Biochemist: What surface of the target, a DUF86 domain-containing protein from Rhizobiaceae, does this antibody Fv cover?

Target: MTADRLAGYIAQMNEAALKASDFLSGMGYDAFAADERTQMAVGMTLVLIGDAAARIMQHYPDFPVEHPEIPWNKIKGMRNVVVHDYYELDLPVVFETVQKALPDLVIQLDALRHWRPQGE

Starting Fv: VH: QLQLQESGPGLVKPSETLTLTCTVSGGSVNTPFEWWVWIRQPPGKGLEWIGHIGSPEIPVYNPSLKSRVTVSVDTSKNQFSLKLNSVAATDTALYYCARLILNFDIAAFDIWGQGTLVTVSS VL: QSALTQPASVSGSPGQSITISCTGTSSDVMNEGFISWYQQHPGKAPELMIYKASERPSGVSDRFSGSKSGNTASLTISGLQAEDEADYYCSSRLKNSRLVFGGGTKLTVL

This is the structural model for those sequences.
Amino acid sequence: MTADRLAGYIAQMNEAALKASDFLSGMGYDAFAADERTQMAVGMTLVLIGDAAARIMQHYPDFPVEHPEIPWNKIKGMRNVVVHDYYELDLPVVFETVQKALPDLVIQLDALRHWRPQGE
Amino acid sequence: QLQLQESGPGLVKPSETLTLTCTVSGGSVNTPFEWWVWIRQPPGKGLEWIGHIGSPEIPVYNPSLKSRVTVSVDTSKNQFSLKLNSVAATDTALYYCARLILNFDIAAFDIWGQGTLVTVSS
Amino acid sequence: QSALTQPASVSGSPGQSITISCTGTSSDVMNEGFISWYQQHPGKAPELMIYKASERPSGVSDRFSGSKSGNTASLTISGLQAEDEADYYCSSRLKNSRLVFGGGTKLTVL
């Protein structure tokens, strides 16, 4: 596994998190709950974030240990944003995730985007 | 150590408004994926979820109570509150506050207050 | 009517294993990630015993275990002891973050 692949996963998480915030910009919960297109777009960004975290945990297992400030298991859980048997989003949890969890994640990911493993 | 403590009146007259407050210590009400919950238990009966509120302050209510219930957070006091309008004898119960861990993978009430009995009587 | 059904009571003798069931009305309410179990002694608040259908919080005895098969979750208590006599509730999540408890099961230790 190369440093370019790890950097790619980190960039995917960061870009998806920024898109989620952008899609909700200026939108309160009632507006979000009425906007199915935005719900679907935000849901997809959370899937992308969770998938990248899962791949980092699988292919670079030392990286989560080195960066415990990032809640890797909770982020990986974002892949489950669609409730399987409902084919629906849990809108209060989605909205809270974007408003309260993603801003801190973006800060942490921005600090990491120049990271390279020593000896690669 | 996170702890929750209910406070409020033990006796409320019919048709009046019940207000309860839960004080959170050893943690913050403004923590992602931690939701603040009211649950009640009528004497000799089971547990009934009333509603909860997260951060941002999005309330979620039991549909059977939604027309009468408000749950709110005061981050400056690290408290959350229950307001139940137009109470009747059937609202007599032990009222618990609790922390709900809720995200895409888990839903569990991991920390509970000790409960406060509210009696609705003339 | 609750979306989760529990037997009203179960009983067992000290040292035996017993199982308490919690059956959902559909697969939608029986996602294992959202299934949890609570023990409540008389006059006390409920205490979380199992979450994610089968995981124990720190401090809960390994005599308590949970499982799920189809639309039924099960709480199993092995090596039954007198202090296990209590009410037991299951809980799950419905859509849009709504929550539900089962009706509760009284465990009697004979």
């Amino acid at each position: 596994m190369t440093a370019d692949r790890l950097a790619g996963y980190i960039a995917q998480m960061n870009e998806a998190a920024l898109k989620a915030s952008d899609f909700l910009s200026g939108m309160g919960y009632d507006a979000f709950a009425a906007d199915e297109r935005t719900q679907m777009a935000v849901g997809m960004t959370l899937v992308l974030i969770g998938d990248a975290a899962a791949r980092i945990m699988q292919h670079y297992p030392d990286f989560p240990v080195e960066h415990p400030e990032i809640p890797w298991n909770k982020i990986k859980g974002m892949r489950n944003v669609v409730v399987h048997d409902y084919y629906e989003l849990d809108l209060p949890v989605v909205f809270e995730t974007v408003q309260k969890a993603l801003p801190d994640l973006v800060i942490q990911l921005d600090a990491l985007r120049h990271w390279r493993p020593q000896g690669e | 150590q996170l702890q929750l403590q209910e406070s409020g009146p033990g006796l409320v007259k019919p048709s009046e408004t019940l207000t309860l407050t839960c004080t959170v210590s050893g943690g913050s009400v403004n923590t992602p994926f931690e939701w603040w919950v009211w649950i009640r238990q009528p004497p000799g009966k089971g547990l009934e979820w009333i509603g909860h509120i997260g951060s941002p302050e999005i309330p979620v209510y039991n549909p059977s109570l939604k027309s009468r219930v408000t749950v709110s957070v005061d981050t400056s006091k690290n408290q959350f509150s229950l307001k139940l309008n137009s109470v009747a004898a059937t609202d007599t119960a032990l009222y618990y506050c609790a922390r709900l861990i809720l995200n895409f993978d888990i839903a569990a009430f991991d920390i509970w207050g000790q409960g406060t009995l509210v009696t609705v009587s003339s | 009517q609750s979306a989760l059904t529990q037997p009203a009571s179960v009983s067992g003798s000290p040292g035996q294993s017993i199982t308490i069931s919690c059956t959902g009305t559909s697969s939608d309410v029986m996602n294992e990630g959202f299934i949890s179990w609570y023990q409540q002694h008389p006059g006390k608040a409920p205490e979380l015993m199992i979450y994610k259908a089968s995981e124990r919080p720190s401090g809960v005895s390994d005599r308590f275990s949970g499982s799920k098969s189809g639309n039924t979750a099960s709480l199993t208590i092995s090596g039954l002891q007198a202090e296990d006599e209590a009410d037991y509730y299951c809980s799950s999540r419905l859509k849009n973050s709504r929550l539900v408890f089962g009706g509760g099961t009284k465990l009697t230790v004979l």

Structural biologist: Mainly two helical stretches and the loop between them, with both hydrophobic and charged side chains. Every structure and binding outcome here is computed, and none is measured. HC and LC mark the antibody's heavy and light chains, each numbered sequentially. The template is the best design so far.

Biochemist: LC G33, in CDR-L1, has no steady target contact. How does LC G33R change binding?

Structural biologist: It boosts predicted binding and becomes the template. The arginine rests against target N80, probably reaching surface that glycine cannot.

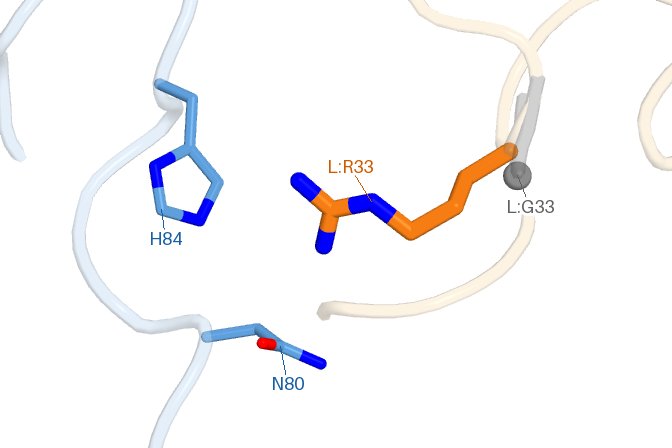
LC G33R with target N80 and H84, with the old residue gray, the new one orange and target residues blue. Each close-up shows one of several predicted models, with close polar atoms joined by dashes; the description keeps to bonds found in a majority of the models.

Biochemist: LC N96 lies against target P92. Is the antibody a worse binder after LC N96M?

Structural biologist: No, it is predicted to bind about the same, so the template stays. Methionine meets target L91 instead, and the pose shifts, with gains and losses elsewhere that may cancel.

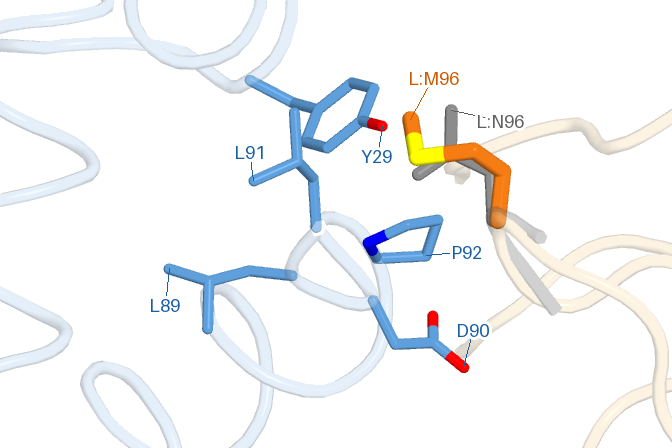
LC N96M with target Y29, L89, D90, L91 and P92.

Biochemist: Does a smaller residue at that P92 contact, LC N96S, enhance binding?

Structural biologist: No, modelled binding is essentially unaltered, and the template stands. Serine grazes target E88 and D90, while LC K95 gains contact and LC S97 loses some. The asparagine seems dispensable here.

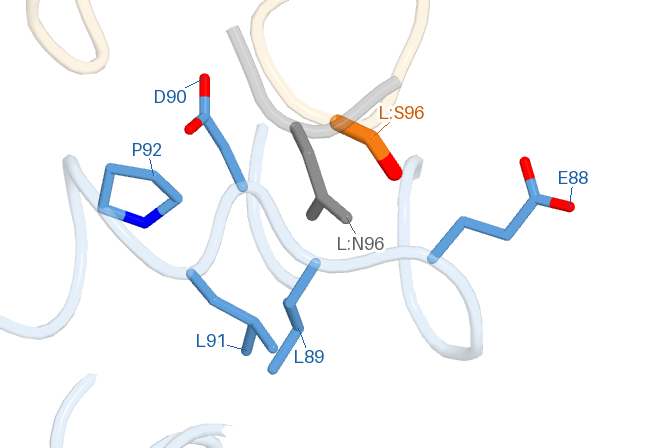
LC N96S with target E88, L89, D90, L91 and P92.

Biochemist: HC F104, in CDR-H3, nestles among target L46, G77, M78, N80, V81, V93, V94 and T97. Would HC F104E, together with LC N96F beside target P92, bind less well than the template?

Structural biologist: Yes, far less well in the prediction, and both edits are dropped. No reliable binding arrangement emerges. Burying a carboxylate in a largely hydrophobic pocket is probably costly, though this design cannot separate the two edits.

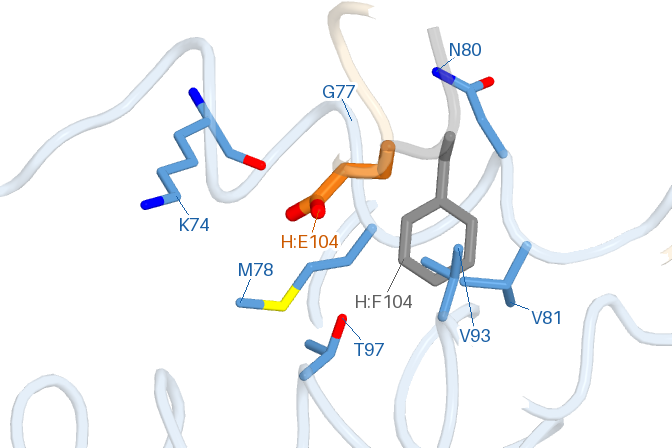
HC F104E with target G77, M78, N80, V81, V93 and T97.

Biochemist: LC S97 hydrogen-bonds to target D90 through backbone and side chain, and touches target P92. What does LC S97R do to binding?

Structural biologist: It sharply erodes predicted binding and is discarded. The antibody cannot be placed with confidence. Arginine might seem a natural partner for aspartate, but it may be too long where serine fits closely.

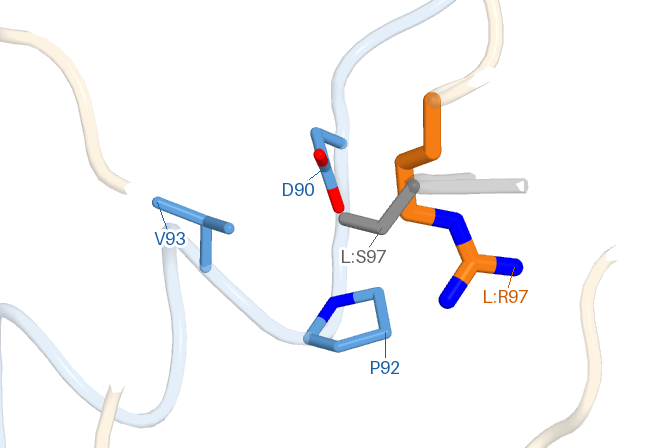
LC S97R with target D90, P92 and V93.

Biochemist: HC D105 hydrogen-bonds to target N80. Is binding worse after HC D105I?

Structural biologist: Yes, it is computed to be far worse, so aspartate stays. The bound pose is uncertain. Isoleucine's side chain cannot hydrogen-bond, and its branched bulk may also fit poorly.

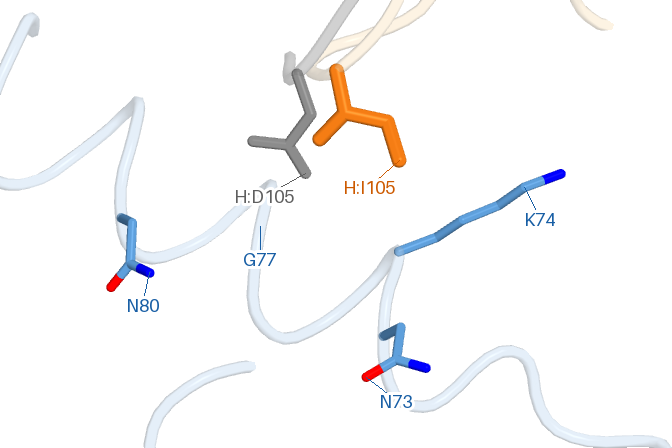
HC D105I with target N73, K74, G77 and N80.

Biochemist: HC F33 contacts target T97 and A101, with a backbone hydrogen bond to E96. LC R93 touches target V83 and forms a salt bridge with D90. Does HC F33K with LC R93L enhance binding?

Structural biologist: No, the pair reduces predicted binding and is not kept. Lysine retains the backbone bond and target A101 but loses T97, while leucine only brushes target D90. The missing ring, the missing salt bridge or both could be responsible.

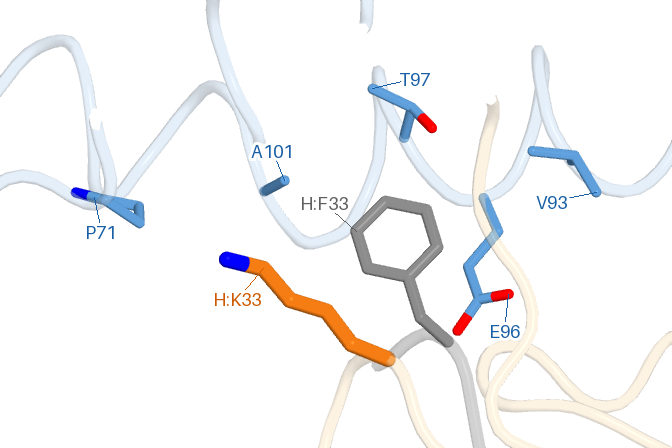
HC F33K with target P71, V93, E96, T97 and A101.

Biochemist: LC M30 has no consistent partner on the target. Would LC M30D bind less well?

Structural biologist: No, it is expected to bind about as well, leaving the template unchanged. Aspartate hardly reaches target H84, which suggests a peripheral position, and contacts gained elsewhere bring no clear benefit.

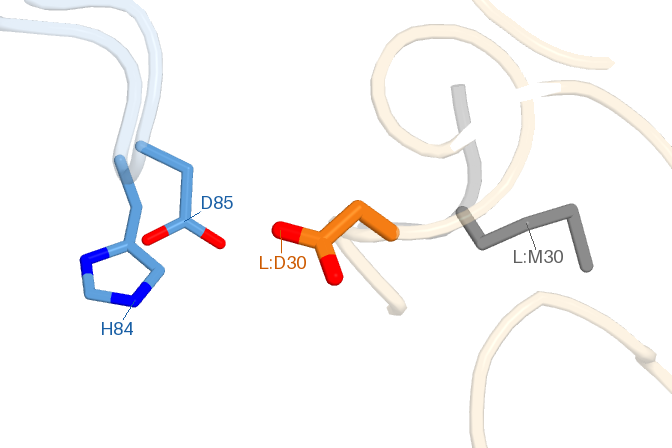
LC M30D with target H84 and D85.

Biochemist: LC K95 skims target Y86 and E88. How does LC K95V affect binding?

Structural biologist: It leaves predicted binding much as it is, so lysine stays. Valine settles against target E88, apparently trading one modest contact for another.

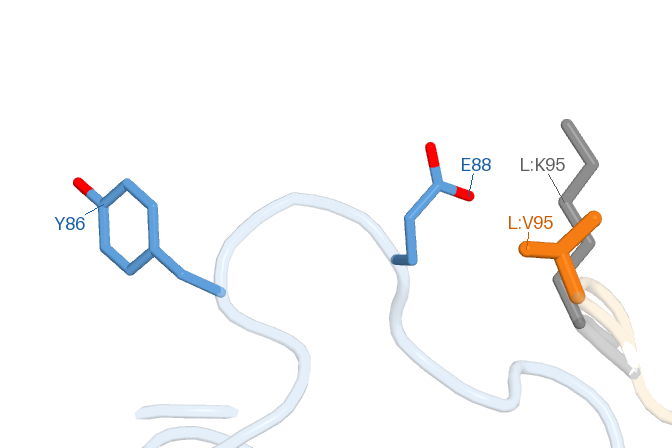
LC K95V with target Y86 and E88.

Biochemist: LC S27 just reaches target D85, and LC V29 makes no lasting contact. Is the antibody worse after LC S27G with LC V29I?

Structural biologist: No, its computed binding is about the same, and neither edit is kept. Neither new residue steadily engages the target, so the interface probably changes little.

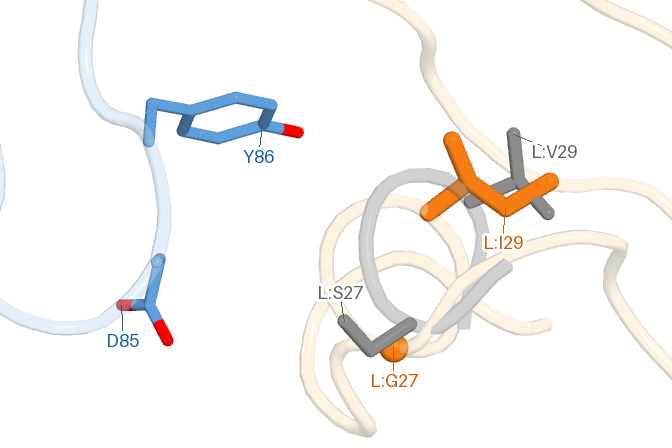
LC S27G and LC V29I with target D85 and Y86.

Biochemist: HC F104 occupies that pocket around target M78 and V81. Does HC F104M enhance binding?

Structural biologist: No, it reduces modelled binding, and phenylalanine stays. Methionine keeps target M78, N80, V81, V93 and V94 but loses L46, G77 and T97. Being hydrophobic seems insufficient: the broad ring probably fills this pocket better than a slender, flexible chain.

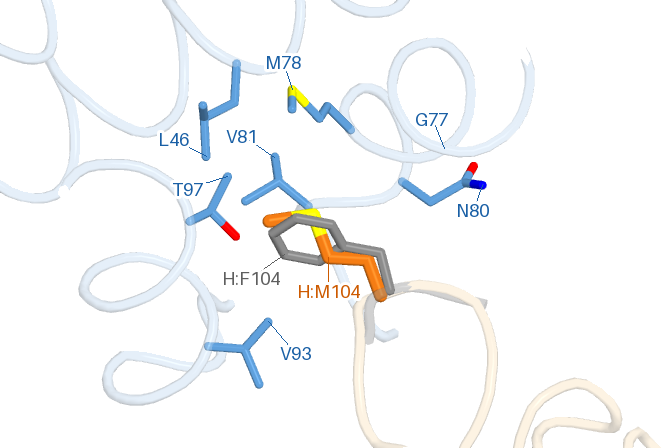
HC F104M with target L46, G77, M78, N80, V81, V93 and T97.

Biochemist: HC P56, in CDR-H2, sits against target F95, E96, Q99 and K100. Would HC P56V bind less well?

Structural biologist: No, it is predicted to bind far better and becomes the template. Valine touches the same residues. Elsewhere, LC N96 gains target L91, HC I58 loses target F95, and HC W35 loses its hydrogen bond to target E96. These contacts do not explain so large a gain; perhaps removing proline lets the loop relax.

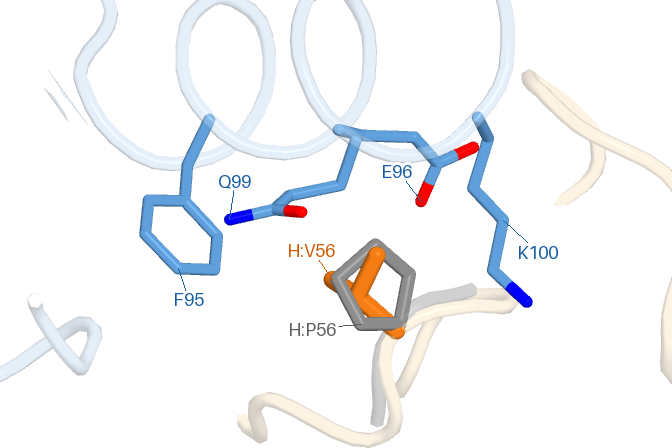
HC P56V with target F95, E96, Q99 and K100.

Biochemist: LC V29 still lacks a steady contact, while LC R93 rests on target D90 in a salt bridge. How does LC V29T with LC R93K change binding?

Structural biologist: The pair boosts predicted binding and joins the template. Lysine preserves the salt bridge, and threonine meets target D85. LC N31 gains a hydrogen bond to that same aspartate, and LC K95 contacts target Y86, though LC N96 releases target L91 and P92. A closer fit to the target's loop may explain the gain, but neither edit can claim it alone.

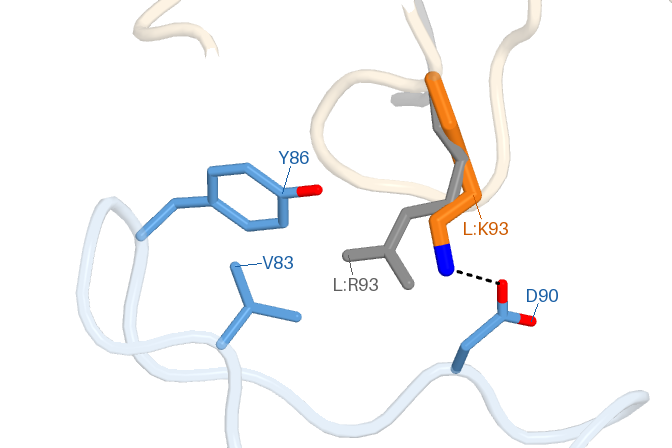
LC R93K with target V83, Y86 and D90.

Biochemist: HC P32 touches target K100, and HC F33 keeps its contacts with target E96, T97 and A101. Does HC P32V with HC F33W enhance binding?

Structural biologist: Yes, it enhances computed binding, and both edits are kept. Valine touches target E96 as well as K100. Tryptophan retains the old contacts, reaches target K74 and M78, and hydrogen-bonds to T97. HC N30 and HC W35 gain hydrogen bonds to target K100 and E96, respectively. The larger ring with its NH donor plausibly helps, but so might replacing proline.

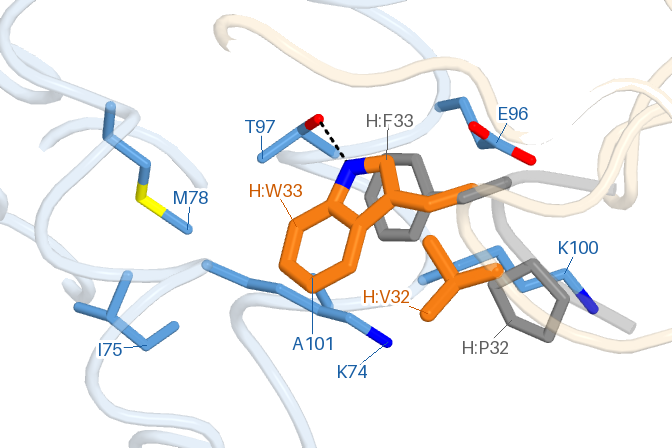
HC F33W and HC P32V with target K74, M78, E96, T97, K100 and A101.

Biochemist: Which design ranks best overall?

Structural biologist: That one, with predicted binding far better than the start. It carries HC P32V, F33W and P56V, plus LC V29T, G33R and R93K.

Its sequence: VH: QLQLQESGPGLVKPSETLTLTCTVSGGSVNTVWEWWVWIRQPPGKGLEWIGHIGSVEIPVYNPSLKSRVTVSVDTSKNQFSLKLNSVAATDTALYYCARLILNFDIAAFDIWGQGTLVTVSS VL: QSALTQPASVSGSPGQSITISCTGTSSDTMNERFISWYQQHPGKAPELMIYKASERPSGVSDRFSGSKSGNTASLTISGLQAEDEADYYCSSKLKNSRLVFGGGTKLTVL

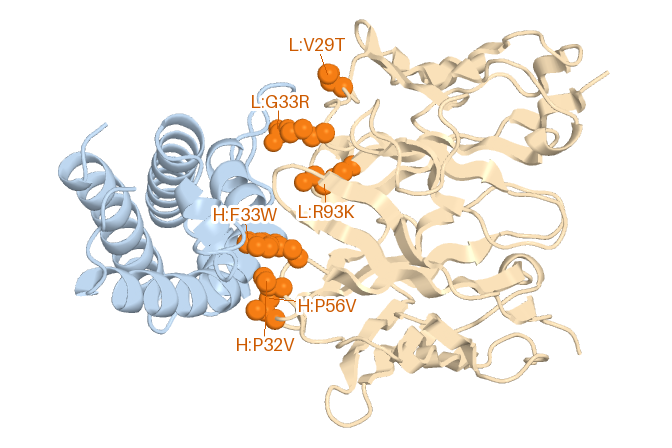
The whole final complex, with the target pale blue, the binder pale orange and side chains that differ from the start as orange spheres.

Biochemist: What does this target want from a binder?

Structural biologist: The predictions favor phenylalanine at HC 104 in the hydrophobic pocket, with aspartate at HC 105 and arginine at LC 33 engaging target N80. Along the helix bearing target E96 and K100, they favor valine at HC 56 and, as a pair, valine and tryptophan at HC 32 and 33. At target D90, they favor a small hydrogen-bonding residue at LC 97 and probably a positive charge at LC 93, where lysine does well together with threonine at LC 29.

They disfavor a slimmer side chain at HC 104, and probably a charged one, as well as isoleucine at HC 105, arginine at LC 97, and giving up the HC 33 ring and LC 93 charge together. LC 27, 30 and 95 look tolerant of the edits tried, as does LC 96 of methionine or serine.